Scientist: The target is the plasmid stabilization system protein ParE from an unclassified Parabacteroides, possibly just one domain of it.

Target sequence: MARRIVWTQNANLTLKDTLLYFRKRNGNNKYSRQLYDKFNEILLLVAQSPTIGGQTEIDNVRYIIPHPDYMIFYQYDTRKITVLTLWDCRQDPNRLKTKNS

Starting antibody Fv, numbered sequentially along each chain: VH: DVQLQESGPSLVKPSQTLSLTCSVTGDSVSYGFWSWIRKFPGNRLEYMGYVFPFGIYYYNPSLKSRISITRDTSKNQYYLDLNSVTTEDTATYYCANLSRGYWGQGTLVTVSA VL: DIVLTQSPATLSVTPGNSVSLSCRASQSVLKALHWYQQKSHESPRLLIKYADELESGIPSRFRGRGRGTRFRLSINSVETEDFGMYFCQQFLLQYFTFGGGTKLEIK

Backbone model:
């Protein structure tokens, strides 16, 4: 049974902002599409085998680094992968805590 | 303009701890991946590990019990400690941020009695 | 862990001829496979990222291809400055791995 990939509201907004940033910077969608495709391709891998991600202090919450500048935290069960956070690794990690509260 | 510079001893005796410092200018060690890599005589590269925010790190399993990578954000430096070295640890050691394409110049460390 | 196996270990070539270097991964790394060059007494230099994307400033005679577990680096019309070591490197999920390298030397 294939797991669905679900993005939280916060993670989805961050994804949209990230893709829009590169569209505006580059004047076209080429890089934004490539970046989205990389994220989606790796998340499909995770959906098949959720334990391939790195462990965290929280059971069933794991991470992947699908791009050197981006980290994804996700939660999983038998039916779905939930993307909790898309994080730009160049940002202050303390802002992640305050942003999610 | 980002620069990475390795510093530390060039000669270490067997069973001692090899300690190296990477000094970073033009970017912050508070964010991203900060790595150590070594090149053996015979030109083989070995990825040793990284430090990353959120308490996340990675150490090559072949080194797991001997290696520690830490950082000091106030000095903008990060460190390699490799315990219980042998002559097989003789190599050129590089600090690097692979995601940004930055490498130090490398420092040769010889392990010899 | 993901193991990268490079072949051949050494490749002798006359300048002007073309070569192809191989990298095989023990499991799929999708397109998360990168190629580095290292000349004597220099730090490694990124040539190709994500299997087939040429890094800025790298000559167009370098070309990468592949996906999954099988990857190749081609050098059209090898120049004398191209001799040295070539490494493949992966970063798919949470750790980096280097291949054992291919030495490109003058025939």
């Amino acid at each position: 049974m294939a797991r669905r990939i679900v993005w939280t509201q916060n993670a989805n907004l961050t994804l949209k902002d990230t893709l829009l940033y590169f569209r505006k910077r580059n004047g076209n969608n080429k890089y934004s599409r490539q970046l989205y495709d990389k994220f989606n391709e790796i998340l499909l891998l995770v959906a098949q085998s959720p334990t391939i991600g790195g462990q965290t202090e929280i059971d069933n919450v794991r991470y992947i680094i699908p791009h050197p500048d981006y980290m994804i935290f996700y939660q999983y069960d038998t039916r779905k992968i939930t993307v909790l956070t898309l994080w730009d690794c160049r940002q202050d990690p303390n802002r992640l805590k305050t942003k999610n509260s | 303009d980002v620069q990475l510079q390795e510093s530390g001893p060039s000669l270490v005796k067997p069973s001692q701890t090899l300690s190296l410092t990477c000094s970073v200018t033009g970017d912050s060690v508070s964010y991203g991946f900060w790595s150590w890599i070594r090149k053996f005589p015979g030109n083989r590269l070995e990825y040793m590990g990284y430090v990353f925010p959120f308490g996340i790190y990675y150490y090559n399993p072949s080194l797991k019990s001997r290696i520690s990578i830490t950082r000091d954000t106030s000095k903008n430096q990060y460190y390699l400690d490799l315990n219980s070295v042998t002559t097989e640890d003789t190599a050129t050691y590089y600090c690097a941020n692979l995601s940004r394409g930055y490498w130090g110049q490398g420092t040769l460390v010889t392990v010899s009695a | 862990d993901i193991v990268l196996t490079q072949s051949p270990a050494t490749l002798s070539v006359t300048p002007g001829n073309s070569v192809s270097l191989s990298c095989r991964a023990s499991q799929s790394v999708l397109k998360a496979l990168h190629w580095y060059q290292q000349k004597s007494h220099e730090s490694p230099r990124l040539l190709i990222k994500y299997a087939d994307e040429l890094e800025s400033g790298i000559p167009s005679r370098f070309r990468g291809r592949g996906r999954g577990t099988r990857f190749r680096l081609s050098i059209n019309s090898v120049e004398t400055e191209d001799f040295g070591m070539y490494f493949c490197q992966q970063f798919l999920l949470q750790y980096f791995t280097f291949g054992g390298g291919t030495k490109l030397e003058i025939k």

Colleague: Every structure and outcome here is a model's prediction, plausible but not verified by measurement.

Scientist: What happens to binding with L to F at VL position 30?

Colleague: It likely stays put. In CDR-L1, either side chain rests against the target helix at E41, I42 and L45. The ring reaches nothing new, and the starting design remains the parent.

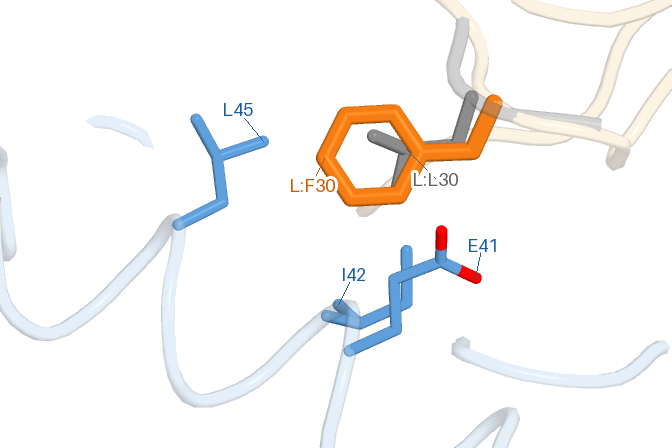
VL L to F at position 30 beside target E41, I42 and L45, with the old side chain gray, the new one orange and target residues blue. The close-ups each come from a single predicted structure, whose polar contacts are dashed; a bond that most other predictions lack is treated as absent in the text.

Scientist: Does a candidate gain or lose affinity with S to H at VH position 99, F to L at VL 91 and L to T at VL 92?

Colleague: It is predicted to lose a great deal. In the parent, VH S99 touches target P68, VL F91 covers I65 and P68, and VL L92 meets I42. The candidate has no reliable modelled placement, so its contacts can't be read, and no single mutation can be blamed.

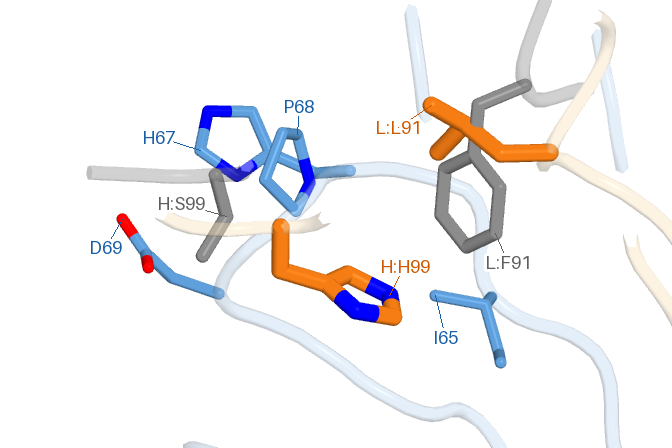
VH S to H at 99 and VL F to L at 91, with target I65, H67, P68 and D69.

Scientist: What's your verdict on S to A at VH position 99: help, hindrance or neither?

Colleague: Neither, by prediction. This CDR-H3 residue still touches target P68, suggesting that the hydroxyl is dispensable. A hydrogen bond from VL Q94 to the target's G54 backbone disappears without evident cost. The parent stays.

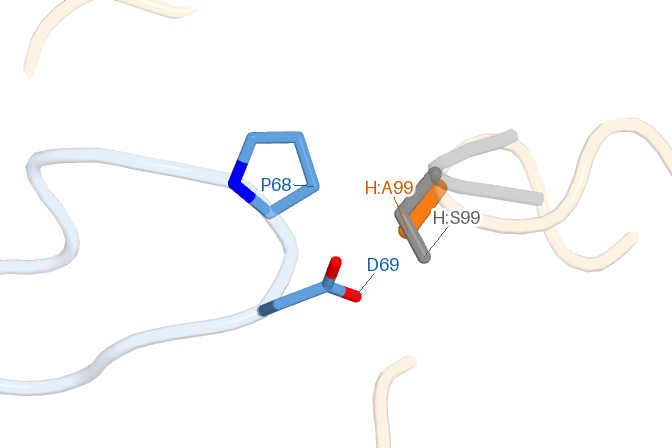
VH S to A at 99, with target P68 and D69.

Scientist: How does binding respond to P to A at VH position 53?

Colleague: It likely holds steady. Alanine in CDR-H2 lies against target P93 as proline does, so the rigid ring seems unnecessary. The same VL Q94 hydrogen bond drops out, and we keep the parent.

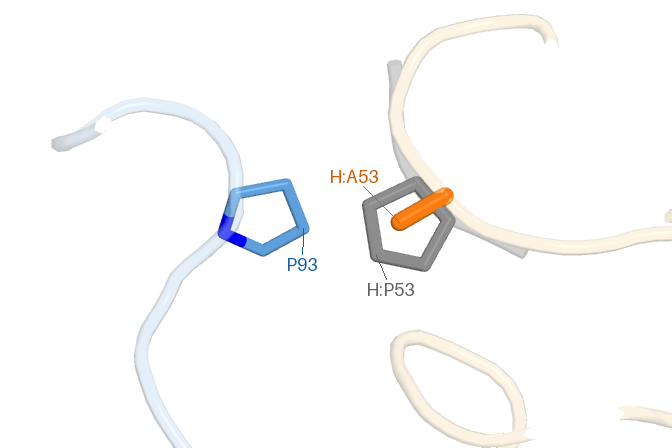
VH P to A at 53, with target P93.

Scientist: Is affinity gained or lost with Y to I at VL position 50?

Colleague: Neither is expected. Isoleucine in CDR-L2 retains tyrosine's contacts with target K38 and H67 and adds P68. Elsewhere, gains and losses may cancel: VL F96, for instance, picks up target I65 as VL F91 releases it. This isn't carried forward.

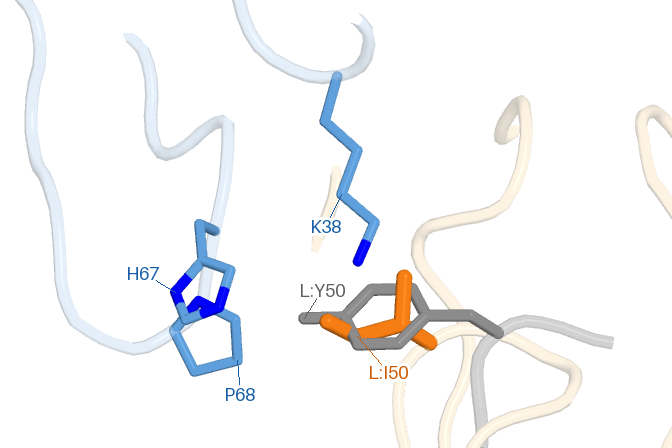
VL Y to I at 50, with target K38, H67 and P68.

Scientist: Does F to W at VH position 54 help or hinder?

Colleague: Neither, in the model. Both rings nestle against target W87, P93 and L96. Tryptophan adds a hydrogen bond to the P93 backbone but gives up M71, apparently an even trade, so phenylalanine stays.

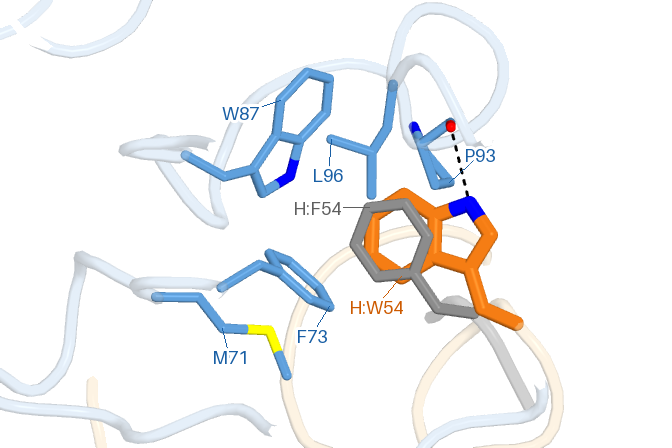
VH F to W at 54, with target M71, W87, P93 and L96.

Scientist: What does A to R at VL position 32 do to binding?

Colleague: It likely goes up sharply. Alanine in CDR-L1 has no lasting contact with the target. Arginine forms a salt bridge with E41, lies along E41 and I42, and hydrogen-bonds to the backbone of K38 and P66. Its length and multiple donors probably let it tie the target's helix and loop together. That seems to outweigh the losses, including the bridge from VL R67 to E41. This candidate becomes the parent.

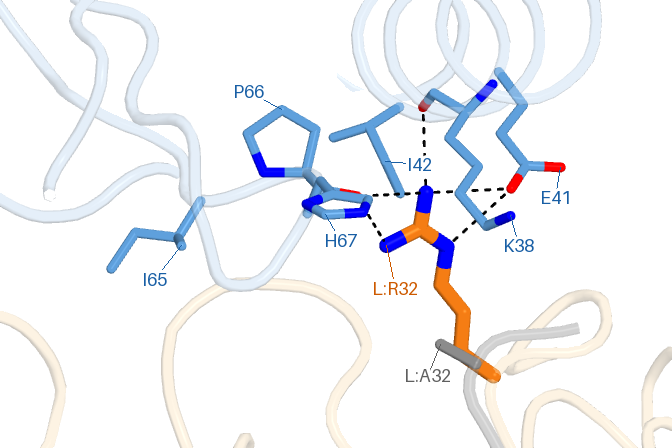
VL A to R at 32, with target K38, E41, I42 and P66.

Scientist: Does S to E at VH position 99 raise or lower affinity?

Colleague: It lowers the predicted affinity, so serine stays. Contact with target P68 persists, and a few contacts even appear elsewhere. Since alanine is tolerated, I infer that glutamate is too bulky, or that its charge sits badly near target D69.

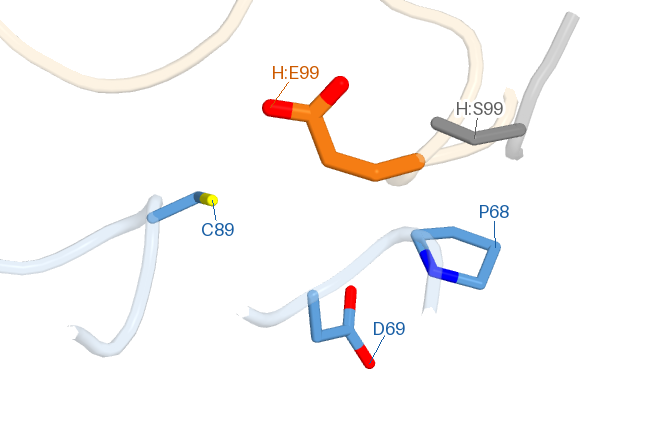
VH S to E at 99, with target P68, D69 and C89.

Scientist: How do you judge I to P at VH position 56, S to H at VH 99 and L to E at VL 30 together?

Colleague: A large hindrance, by prediction, and we drop them. VH P56 keeps target Y63 but trades M71 for F73, while VH H99 shifts from P68 to I65. VL E30 loses L45 and brings a negative charge close to target E41. Repulsion is plausible, as is proline distorting CDR-H2, but their effects can't be separated.

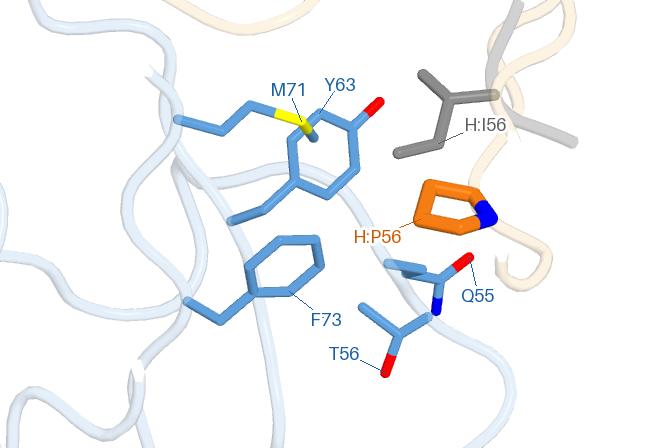
VH I to P at 56, with target Y63, M71 and F73.

Scientist: What happens with Y to R at VH position 31, P to Q at VH 53 and Q to Y at VL 94?

Colleague: Binding likely goes up, making this the parent. VH R31 keeps target R90 and Q91, releases P93 and adds a hydrogen bond to the R90 backbone. VH Q53 holds P93 and also reaches W87. In CDR-L3, VL Q94 touches only Y63, whereas tyrosine spreads over G53, G54, Y63 and I65. Glycines leave backbone exposed, which can suit a flat ring. VH Y50 also gains a hydrogen bond to Y63. The credit belongs to the three mutations as a set.

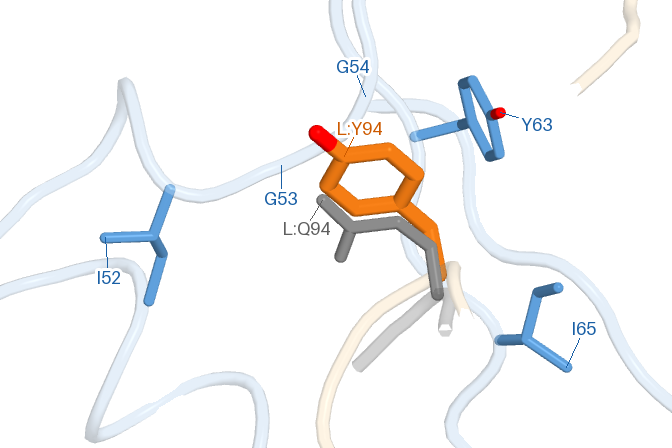
VL Q to Y at 94, with target G53, G54, Y63 and I65.

Scientist: Is there a gain or a loss with F to G at VH position 54, R to A at VL 32 and Y to Q at VL 94?

Colleague: A severe predicted loss, so the parent stands. The model can't settle on a bound arrangement. These mutations remove the VH ring against target F73 and W87, the arginine anchored at E41, and the tyrosine over G53 and G54. Earlier candidates point to the arginine as part of the cost, but the shares are unknown.

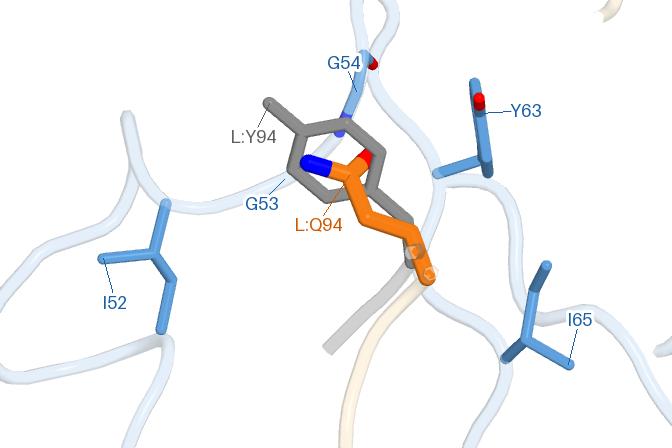
VL Y to Q at 94, with target G53, G54, Y63 and I65.

Scientist: And your verdict on Y to G at VL position 94 alone?

Colleague: A major hindrance in the model. Glycine keeps none of the ring's contacts with target G53, G54, Y63 and I65, and VH Y50 loses its hydrogen bond to Y63. Lost packing and perhaps a looser CDR-L3 would explain it. Tyrosine stays, though this doesn't tell us its advantage over glutamine.

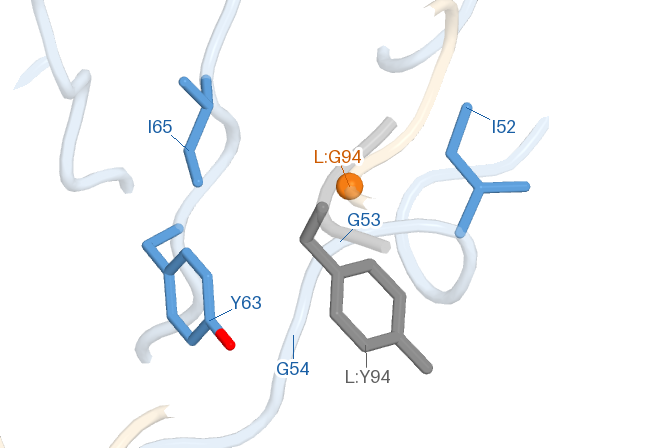
VL Y to G at 94, with target G53, G54, Y63 and I65.

Scientist: Where does binding go with Y to N at VH position 50?

Colleague: It likely stays level. Tyrosine in CDR-H2 hydrogen-bonds to target Y63, while the shorter asparagine makes no persistent contact. That bond therefore seems to contribute little. The parent is unchanged.

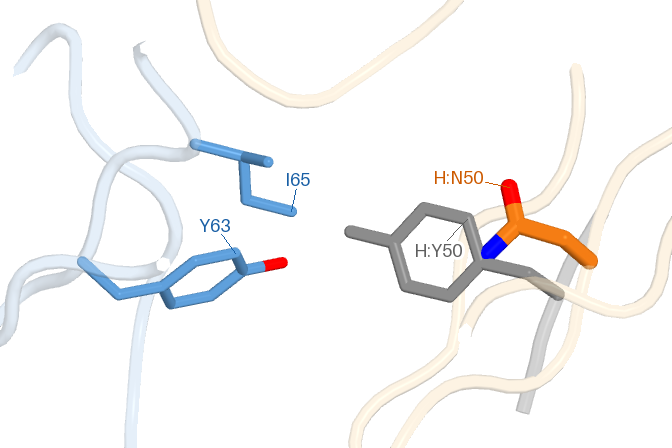
VH Y to N at 50, with target Y63 and I65.

Scientist: Does F to I at VH position 33 gain or lose affinity?

Colleague: It gains predicted affinity and becomes the parent. Phenylalanine in CDR-H1 touches target I65, M71 and C89, but isoleucine keeps only I65, and VH I56 loses M71 too. The contacts don't explain the improvement. A smaller side chain might relieve crowding, but that is conjecture.

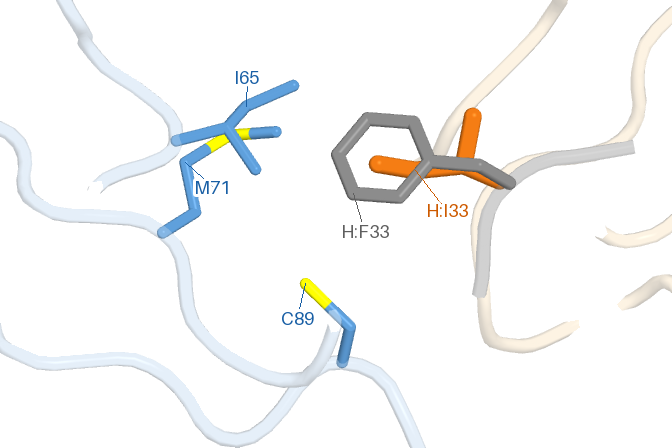
VH F to I at 33, with target I65, M71 and C89.

Scientist: Is I to F at VH position 56 a help, a hindrance or neither?

Colleague: A predicted hindrance, so isoleucine stays. The ring retains target Y63 and F73 and adds T56, so the contacts offer no clear reason. It may simply fit less well beside those two aromatic residues.

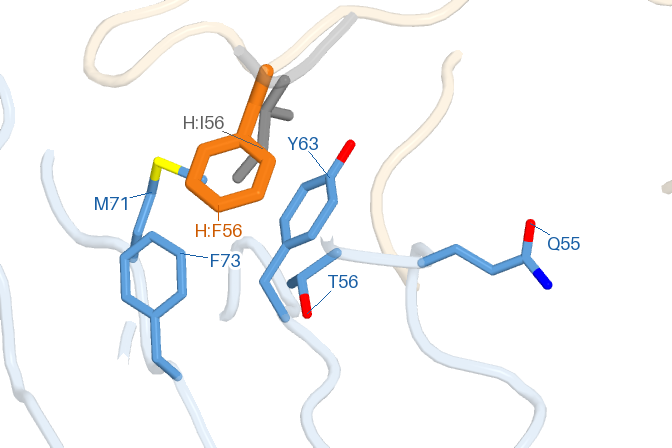
VH I to F at 56, with target T56, Y63 and F73.

Scientist: What becomes of binding with Y to F at VH position 57, R to H at VL 32 and Y to W at VL 94?

Colleague: It likely goes down, and we keep the parent. Either ring at VH 57 only grazes target Y63. VL H32 retains I42 and the P66 backbone bond but loses the K38 bond and the E41 salt bridge, which VL R67 takes over. VL W94 still covers G53, G54 and Y63, exchanging I65 for a hydrogen bond to the I52 backbone. I suspect the shorter, mostly neutral histidine, though this candidate doesn't isolate it.

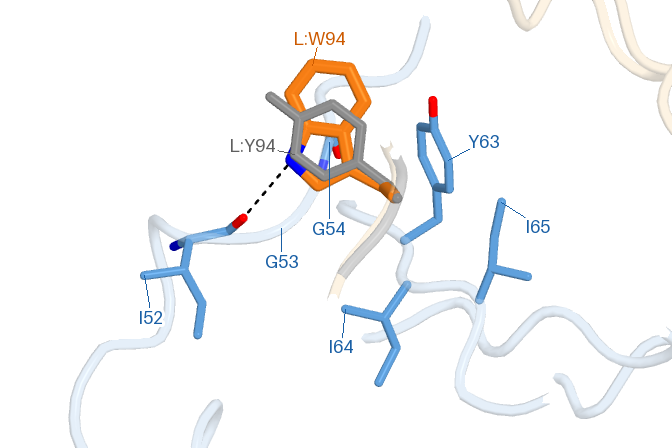
VL Y to W at 94, with target I52, G53, G54, Y63 and I65.

Scientist: Does affinity rise or fall with Y to F at VH position 50, L to F at VL 30 and F to Y at VL 96?

Colleague: Neither is predicted, so the parent remains. VH F50 keeps target I65 and leans on Y63 without the hydrogen bond. VL F30 extends from E41 to I42 and L45, while either ring at VL 96 just brushes I65. This agrees with the tolerance already seen at VH 50 and VL 30.

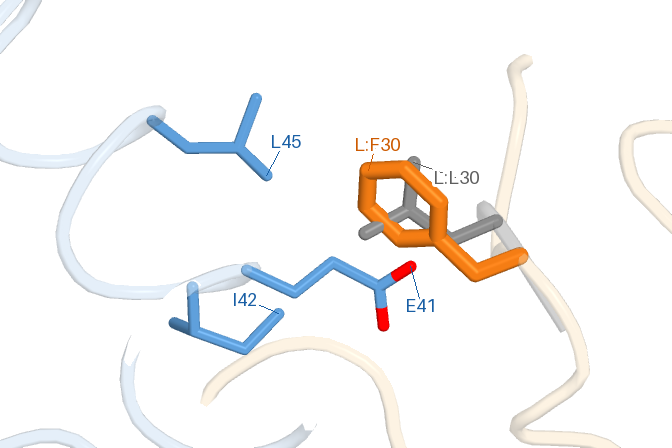
VL L to F at 30, with target E41, I42 and L45.

Scientist: What's your assessment of S to G at VH position 99, L to M at VL 93 and F to V at VL 96?

Colleague: A hindrance, by prediction. VL M93 preserves the contact with target I52 and the backbone bond to I65, and adds I42 and L45. However, VH G99 all but leaves P68, and VL V96 loses the faint touch on I65. The two smaller residues may weaken support for the CDR3 loops, but no one mutation is singled out.

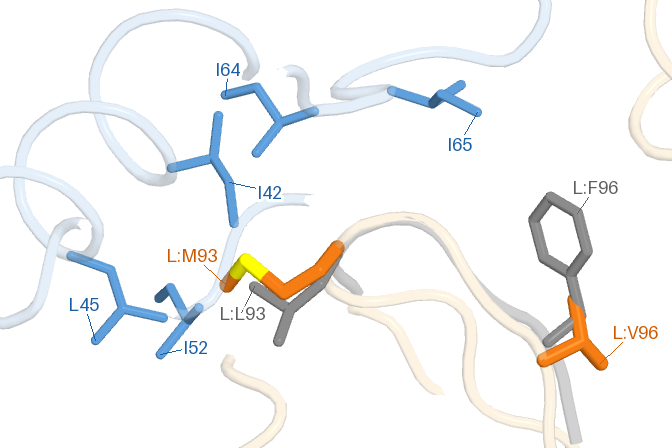
VL L to M at 93 and F to V at 96, with target I42, L45, I52 and I65.

Scientist: Which design comes out best overall?

Colleague: The current parent, predicted to bind far better than the start, with a confidently modelled interface. It carries Y to R at 31, F to I at 33 and P to Q at 53 in VH, plus A to R at 32 and Q to Y at 94 in VL.

Its sequence is: VH: DVQLQESGPSLVKPSQTLSLTCSVTGDSVSRGIWSWIRKFPGNRLEYMGYVFQFGIYYYNPSLKSRISITRDTSKNQYYLDLNSVTTEDTATYYCANLSRGYWGQGTLVTVSA VL: DIVLTQSPATLSVTPGNSVSLSCRASQSVLKRLHWYQQKSHESPRLLIKYADELESGIPSRFRGRGRGTRFRLSINSVETEDFGMYFCQQFLLYYFTFGGGTKLEIK

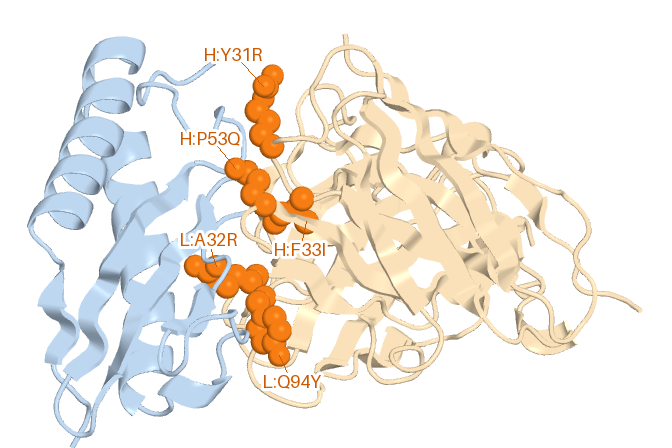
The whole final complex, with the target pale blue, the binder pale orange and side chains that differ from the start as orange spheres.

Scientist: So what does this target want from a binder?

Colleague: The predictions most clearly favor arginine at VL 32, pairing with target E41 and the backbone of K38 and P66, and a substantial side chain such as tyrosine at VL 94, over G53, G54, Y63 and I65. They prefer isoleucine to phenylalanine at both VH 33, against I65, and VH 56, against Y63 and F73. VH 99 suits serine or alanine beside P68.

The modelled interface also uses an aromatic at VH 54 against W87, and backbone hydrogen bonds from VL L93 to target I65 and VH G32 to C89. VH R31 and Q53 are favored only as part of a combination. Position 50 in either chain tolerates the substitutions tried.

The predictions argue against glycine at VL 94, glutamate at VH 99 and, less certainly, an acid at VL 30 near target E41. Extra contacts alone don't reliably improve predicted binding.